# Side-chain replacements in a nanobody against phosphoglycerate mutase

The target is 2,3-diphosphoglycerate-dependent phosphoglycerate mutase from Pseudomonadota.

Target sequence: MELVLIRHGQTRANAEGRYLGSLDLPLDITGLAQMWELAEELANDLPFDRLLCSPLLRARQSAELLGERLGLVPHIMPAFRERYVGCFEGLTQGEAAARYPDLWALNITRRWHLAPPGGEPLGAMAARLGAALESLSQEQQATRILLVAHGVVGRMCRALLEEGFSNFFERQLGNGDRIALTLTPGIMLHSWPVSD

Starting nanobody, numbered sequentially: QVQLQESGGGLVQAGGSLRLSCAASAALSSIDVMGWYRQAPGKERAAAAAAARSGYTWAADSVKGRFTISRDNAKNTVYLQMNSLKPEDTAVYYCAAYVKRLNGALYWGQGTQVTVSS

Here is the predicted structure of the unmutated complex.
Amino acid sequence: MELVLIRHGQTRANAEGRYLGSLDLPLDITGLAQMWELAEELANDLPFDRLLCSPLLRARQSAELLGERLGLVPHIMPAFRERYVGCFEGLTQGEAAARYPDLWALNITRRWHLAPPGGEPLGAMAARLGAALESLSQEQQATRILLVAHGVVGRMCRALLEEGFSNFFERQLGNGDRIALTLTPGIMLHSWPVSD
Amino acid sequence: QVQLQESGGGLVQAGGSLRLSCAASAALSSIDVMGWYRQAPGKERAAAAAAARSGYTWAADSVKGRFTISRDNAKNTVYLQMNSLKPEDTAVYYCAAYVKRLNGALYWGQGTQVTVSS
């Protein structure tokens, strides 16, 4: 089974360089343009059997635009929601550093077993995504799945299935970018760090 | 640079209609997406409707079926036909243009007020 993961189209927070996890912003017009362009590219590619998306509005809107062009109805998968970053939600990096200098000095968003207050550690996110990928790997009916999700979700899925975690923080995923991944029954997932 | 000028806002009773216009300083064939944002009091500015150069259109769920966007290339103008207006449609409406060739630049109009009385 092939899993093609899409990072949703741009939102205002992406345009402003703000942390965006559970903050449920809609696409901006740039995001709509990105998804319309991607829809035409995907329509000229091999067909998809299923369209899945994160429960967040930016992912749902992106999936609806793609699905309209591809003739697929999106199905929501809650486990593919973005990382909640707690008190950093909605802040730029500069604002987070100024408001929370001690957390910033710890490099808190890059810790596997810590998070900004209220937030989700990367290890907890890896666990929920690993479980979701194992569940999808058992679906015998699908050959090629399109999944609309988020930047950290995409990097995490790629690390879990293929690359491991040694360079996890070095590659970013832009709005509208895609990753093609292989998902087989009885998959072996890479382990994330057990300590910070 | 693309300059945008809105017109057609105003006061209307619930159930009424308005047509907003947005004139562009550049040919619409050079603009990949034209659209309308709205900002209600105390809320974030959000996209309400958009039209691609290719002819595809989109409308937010809250206005789907009531708002129709159209492009007139001869006049370099985009219209928003707003029907069955509700008090919650009260907002400042901004025209926006997305131009991929100009490094994905997004251009804004000055805004026009729409007020829907109950």

All structures and binding effects described here are computed, not measured.

## W58→V

Replacing W58 in the binder's CDR2 with valine gives a large predicted loss. The tryptophan lies against target L32 and W36, whereas the valine candidate cannot be placed reliably. Valine may be too small to cover this hydrophobic patch.

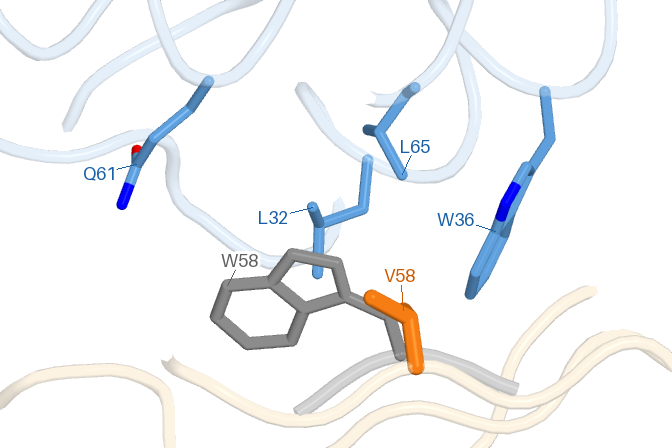
W58→V near target L32 and W36, with the old side chain gray, the new one orange and target residues blue. Each close-up shows one of several predicted models, with close polar atoms joined by dashes; the text counts only contacts that most of the models share.

## A52→V

In CDR2, A52→V is predicted to weaken binding sharply. Valine still touches target W36, but the binder shifts. Its Y56 reaches target E68 and loses a hydrogen bond to R69, while its W58 and Y98 leave target L32 and T30, respectively.

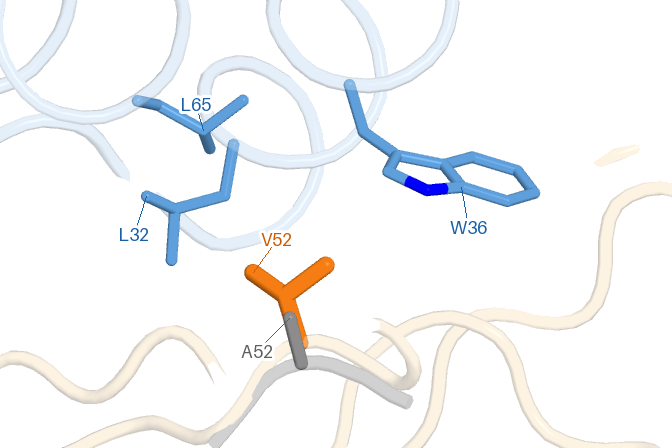
A52→V beside target L32, W36 and L65.

## K100→I

The CDR3 replacement K100→I is predicted to be strongly deleterious. Lysine forms a salt bridge with target E37, which uncharged isoleucine cannot make, and no dependable binding mode emerges.

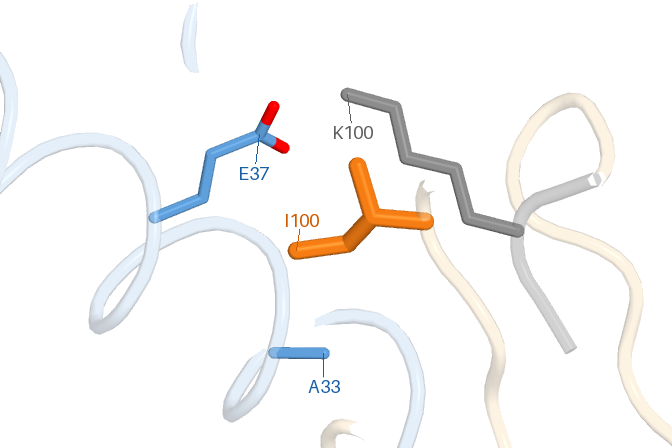
K100→I near target A33 and E37.

## V33→A, Y56→P and T57→N

This candidate is predicted to bind far worse. It trims binder V33, which touches target I29, A33 and W36, and removes the tyrosine that hydrogen-bonds to target E40 and R69. Binder T57 has little contact to lose, but the effects cannot be separated.

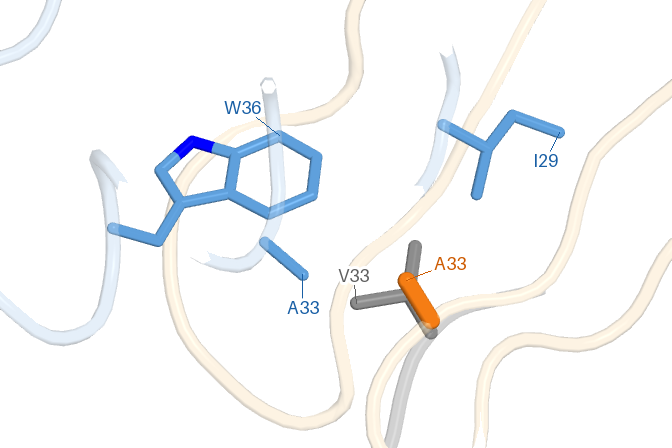
Binder V33→A facing target I29, A33 and W36.

## K100→Y

A large predicted loss follows from K100→Y. Tyrosine can donate a hydrogen bond but, like isoleucine, lacks a positive charge, suggesting that the charge pairing with target E37 matters.

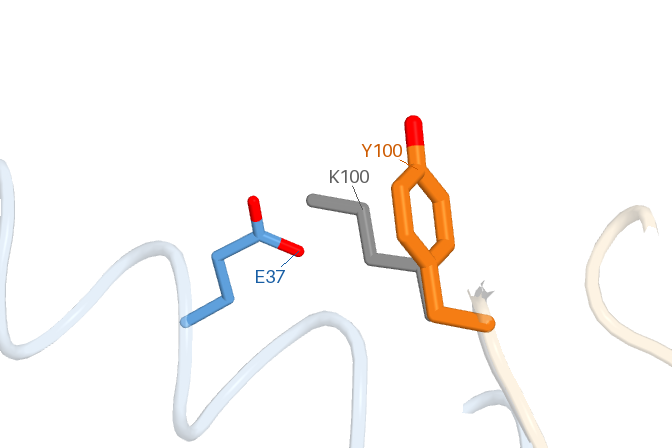
K100→Y beside target E37.

## A50→P, T57→L and L106→F

Together, these replacements are predicted to weaken binding greatly. In the baseline, binder A50 meets target W36 and binder L106 meets target I29. Proline could disturb the strand or phenylalanine could crowd the interface, but the modelled complex is too uncertain to tell.

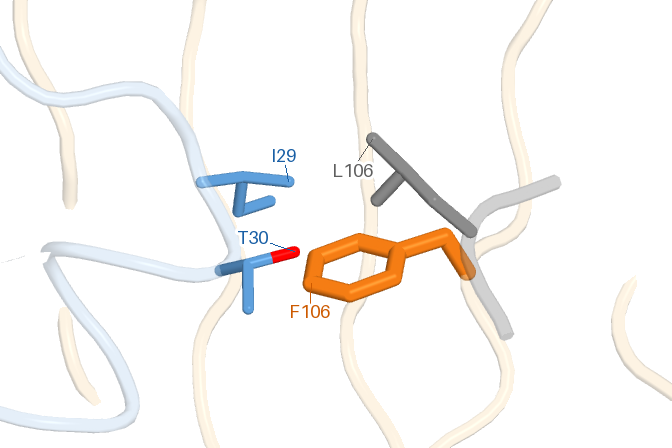
L106→F near target I29 and T30.

## V33→N

In CDR1, V33→N is predicted to be highly deleterious. Valine offers a nonpolar surface to target I29, A33 and W36. Burying an amide there probably means shedding water without finding new hydrogen-bond partners.

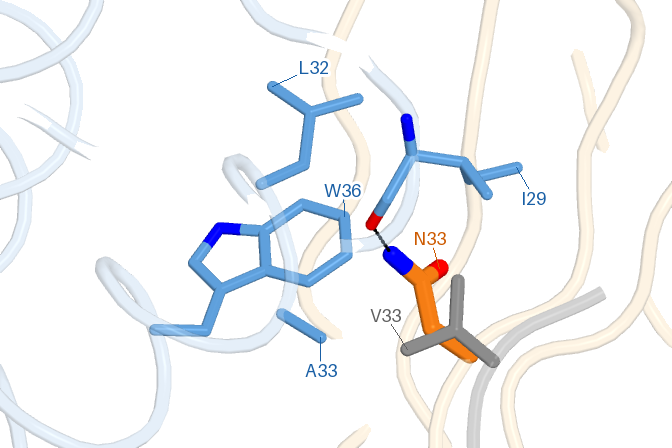
V33→N among target I29, L32, A33 and W36.

## A50→F

With A50→F, the nanobody is predicted to bind much worse. Alanine already reaches target W36, so there may be no room for a ring, though the candidate's placement is unresolved.

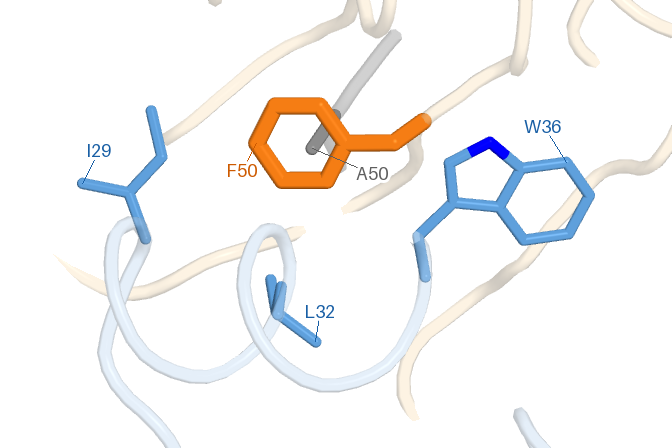
A50→F near target I29, L32 and W36.

## A52→F

A52→F brings a predicted gain and becomes the baseline. Where alanine touches only target W36, phenylalanine spans L32 and W36. Binder S54 now rests on W36 too, and binder Y56 on target L65 and E68. In exchange, binder V33 and A50 leave W36, and Y56 loses its hydrogen bond to target R69.

Valine's predicted loss at this position suggests that hydrophobicity is not enough. A flat ring may reach across the patch, whereas valine adds bulk close to the backbone.

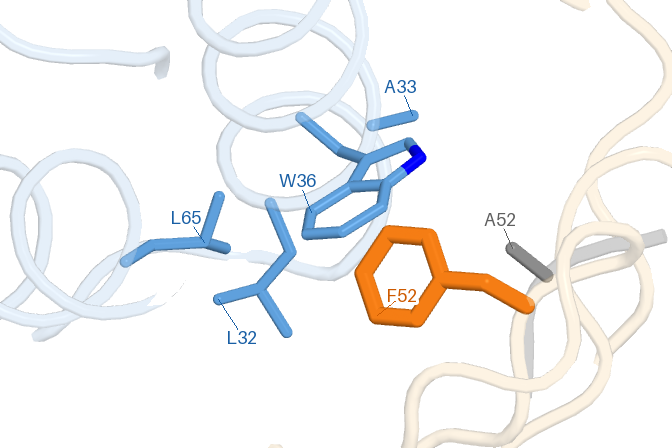
A52→F with target L32, A33, W36 and L65.

## A50→L, Y56→L and L106→M

Against the new baseline, this trio yields a large predicted loss. Binder A50 and L106 now only graze the target, while Y56 lies along target W36, L65 and E68. Losing that ring or crowding position 50 could be responsible.

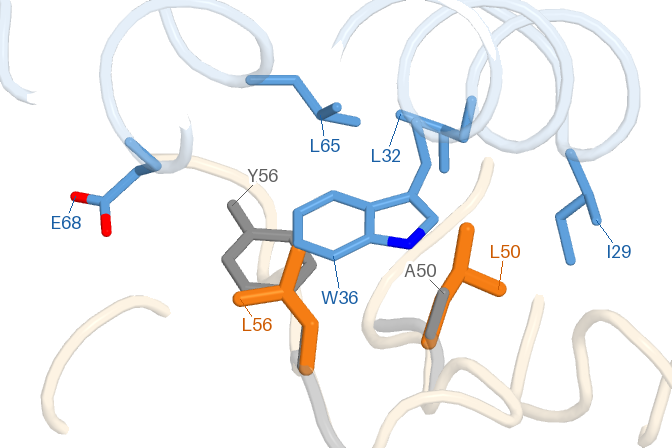
Y56→L and A50→L near target L32, W36, L65 and E68.

## V33→M, F52→L and W58→I

This combination is predicted to be severely deleterious. It removes both aromatic rings that contact target L32 and lengthens the side chain beside target I29 and A33. All three positions stay hydrophobic, so shape probably matters.

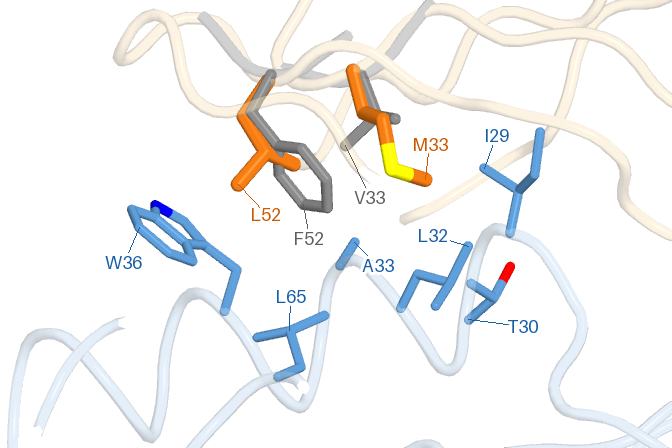
F52→L and V33→M beside target I29, L32, A33 and W36.

## G35→H, S54→Y and K100→D

The resulting candidate is predicted to bind far worse. It gives up the serine that hydrogen-bonds to target W36 and adds bulk near target I29. Aspartate also reverses the charge facing target E37, plausibly turning attraction into repulsion.

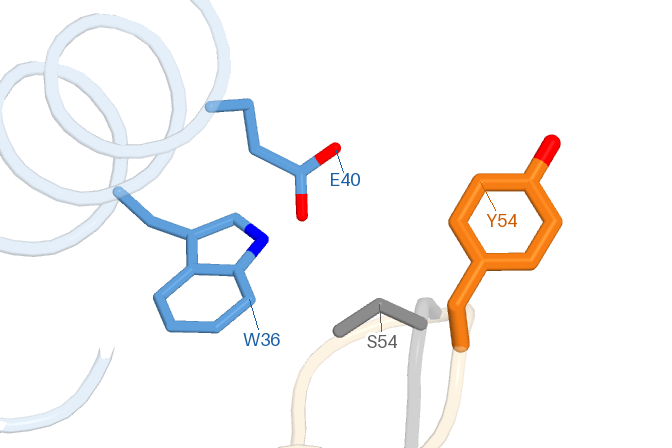
S54→Y near target W36 and E40.

## Y56→I, Y98→A and K100→Y

These replacements are predicted to weaken binding drastically. Besides removing the binder's Y56 ring and the lysine paired with target E37, they truncate binder Y98, which covers target T30 and A33. Any of these could contribute.

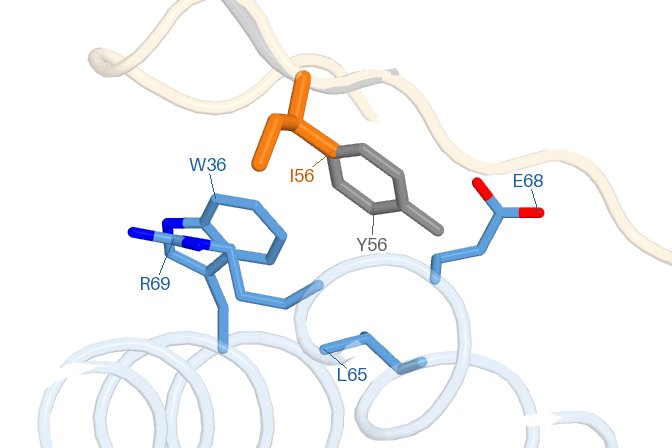
Y56→I with target W36, L65, E68 and R69.

## A50→L, F52→M and Y56→F

Here the predicted loss is large. Binder position 56 keeps its ring, but flexible methionine replaces the ring against target L32 and W36, and position 50 grows. With no trustworthy complex, the role of the missing tyrosine hydroxyl remains unclear.

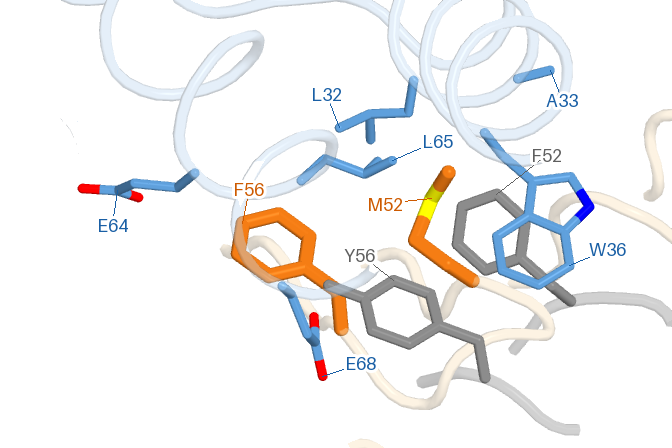
F52→M and Y56→F near target L32, W36, L65 and E68.

## M34→I, W58→F and L106→V

This set is predicted to be beneficial, and all three replacements join F52 in the baseline. Binder F58 keeps tryptophan's contact with target L32 and adds Q61 and E64. Binder V106 sits against target I29, which leucine only brushes in the preceding baseline. Position 34 makes no consistent contact before or after.

Elsewhere, binder E44, F52 and Y98 gain contacts with target L25, L65 and I29, respectively. Slightly smaller side chains may let the surfaces settle closer, but no single replacement can take the credit.

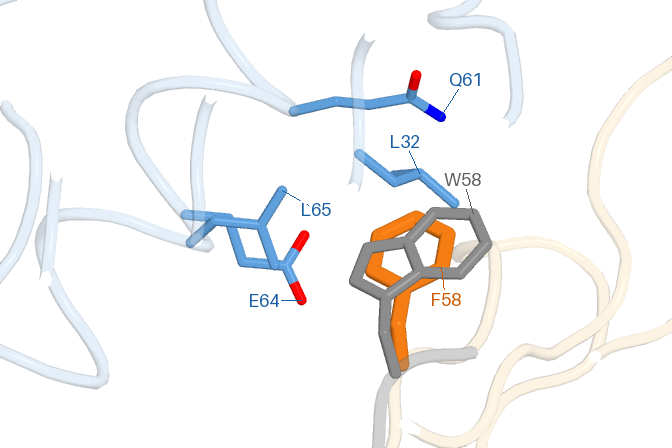
W58→F among target L32, Q61, E64 and L65.

## F52→Y, Y56→N and A96→W

Relative to the updated baseline, this candidate is predicted to bind much worse. It adds a hydroxyl to the ring facing nonpolar target L32, W36 and L65, removes the binder's Y56 ring and introduces bulk near target I29. Its orientation is too uncertain to reveal which matters most.

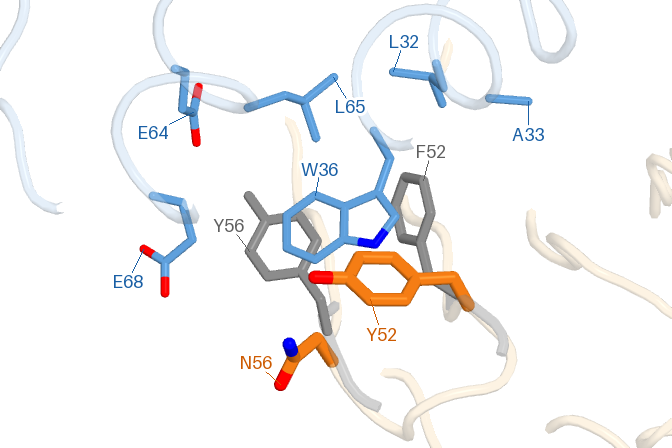
F52→Y and Y56→N beside target L32, W36, L65 and E68.

## F52→V, Y56→E and F58→L

Replacing these three aromatic residues produces a large predicted loss. Their rings cover target L32, W36 and L65, which smaller side chains probably cannot match. The new glutamate may also repel target E68.

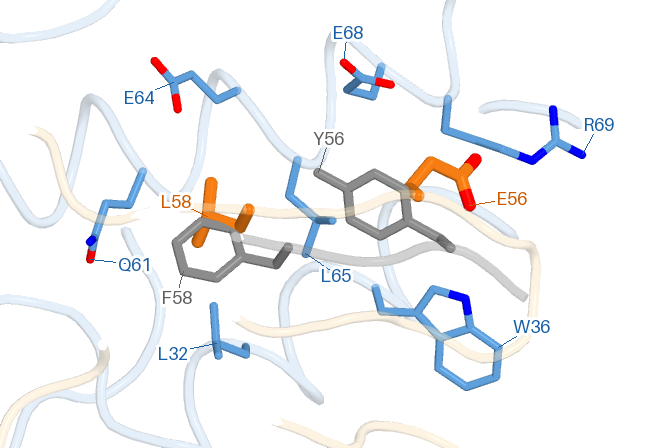
F58→L and Y56→E near target L32, W36, E64 and E68.

## The design with M34→I, A52→F, W58→F and L106→V

The best design carries these four replacements and is predicted to bind far better than the starting nanobody, with a confidently modelled interface.

Final sequence: QVQLQESGGGLVQAGGSLRLSCAASAALSSIDVIGWYRQAPGKERAAAAAAFRSGYTFAADSVKGRFTISRDNAKNTVYLQMNSLKPEDTAVYYCAAYVKRLNGAVYWGQGTQVTVSS

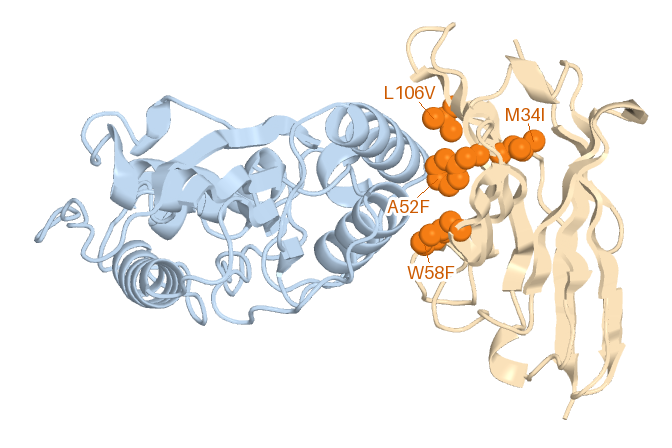
The final complex, with the target pale blue, the binder pale orange and the replaced side chains as orange spheres.

## What this target wants from a binder

The predictions favor an aromatic CDR2 over the helical patch formed by target L32, W36 and L65. Binder F52 has the clearest support, as the only replacement giving a predicted gain alone. Y56 and F58 flank it, and S54 hydrogen-bonds to target W36.

Around target I29 and A33, the favored design uses compact nonpolar V33 and V106 alongside the Y98 ring. Its framework Y37 hydrogen-bonds to the target backbone from L27 to I29. Binder K100, E44 and K64 form salt bridges with target E37, R12 and E64, respectively, though only K100 is tested by replacement.

The predictions argue against removing the positive charge at binder position 100, or placing a polar amide at 33, a bulky ring at 50 or valine at 52 or 58. Keeping Y56 also looks prudent, although it is only ever replaced in combination.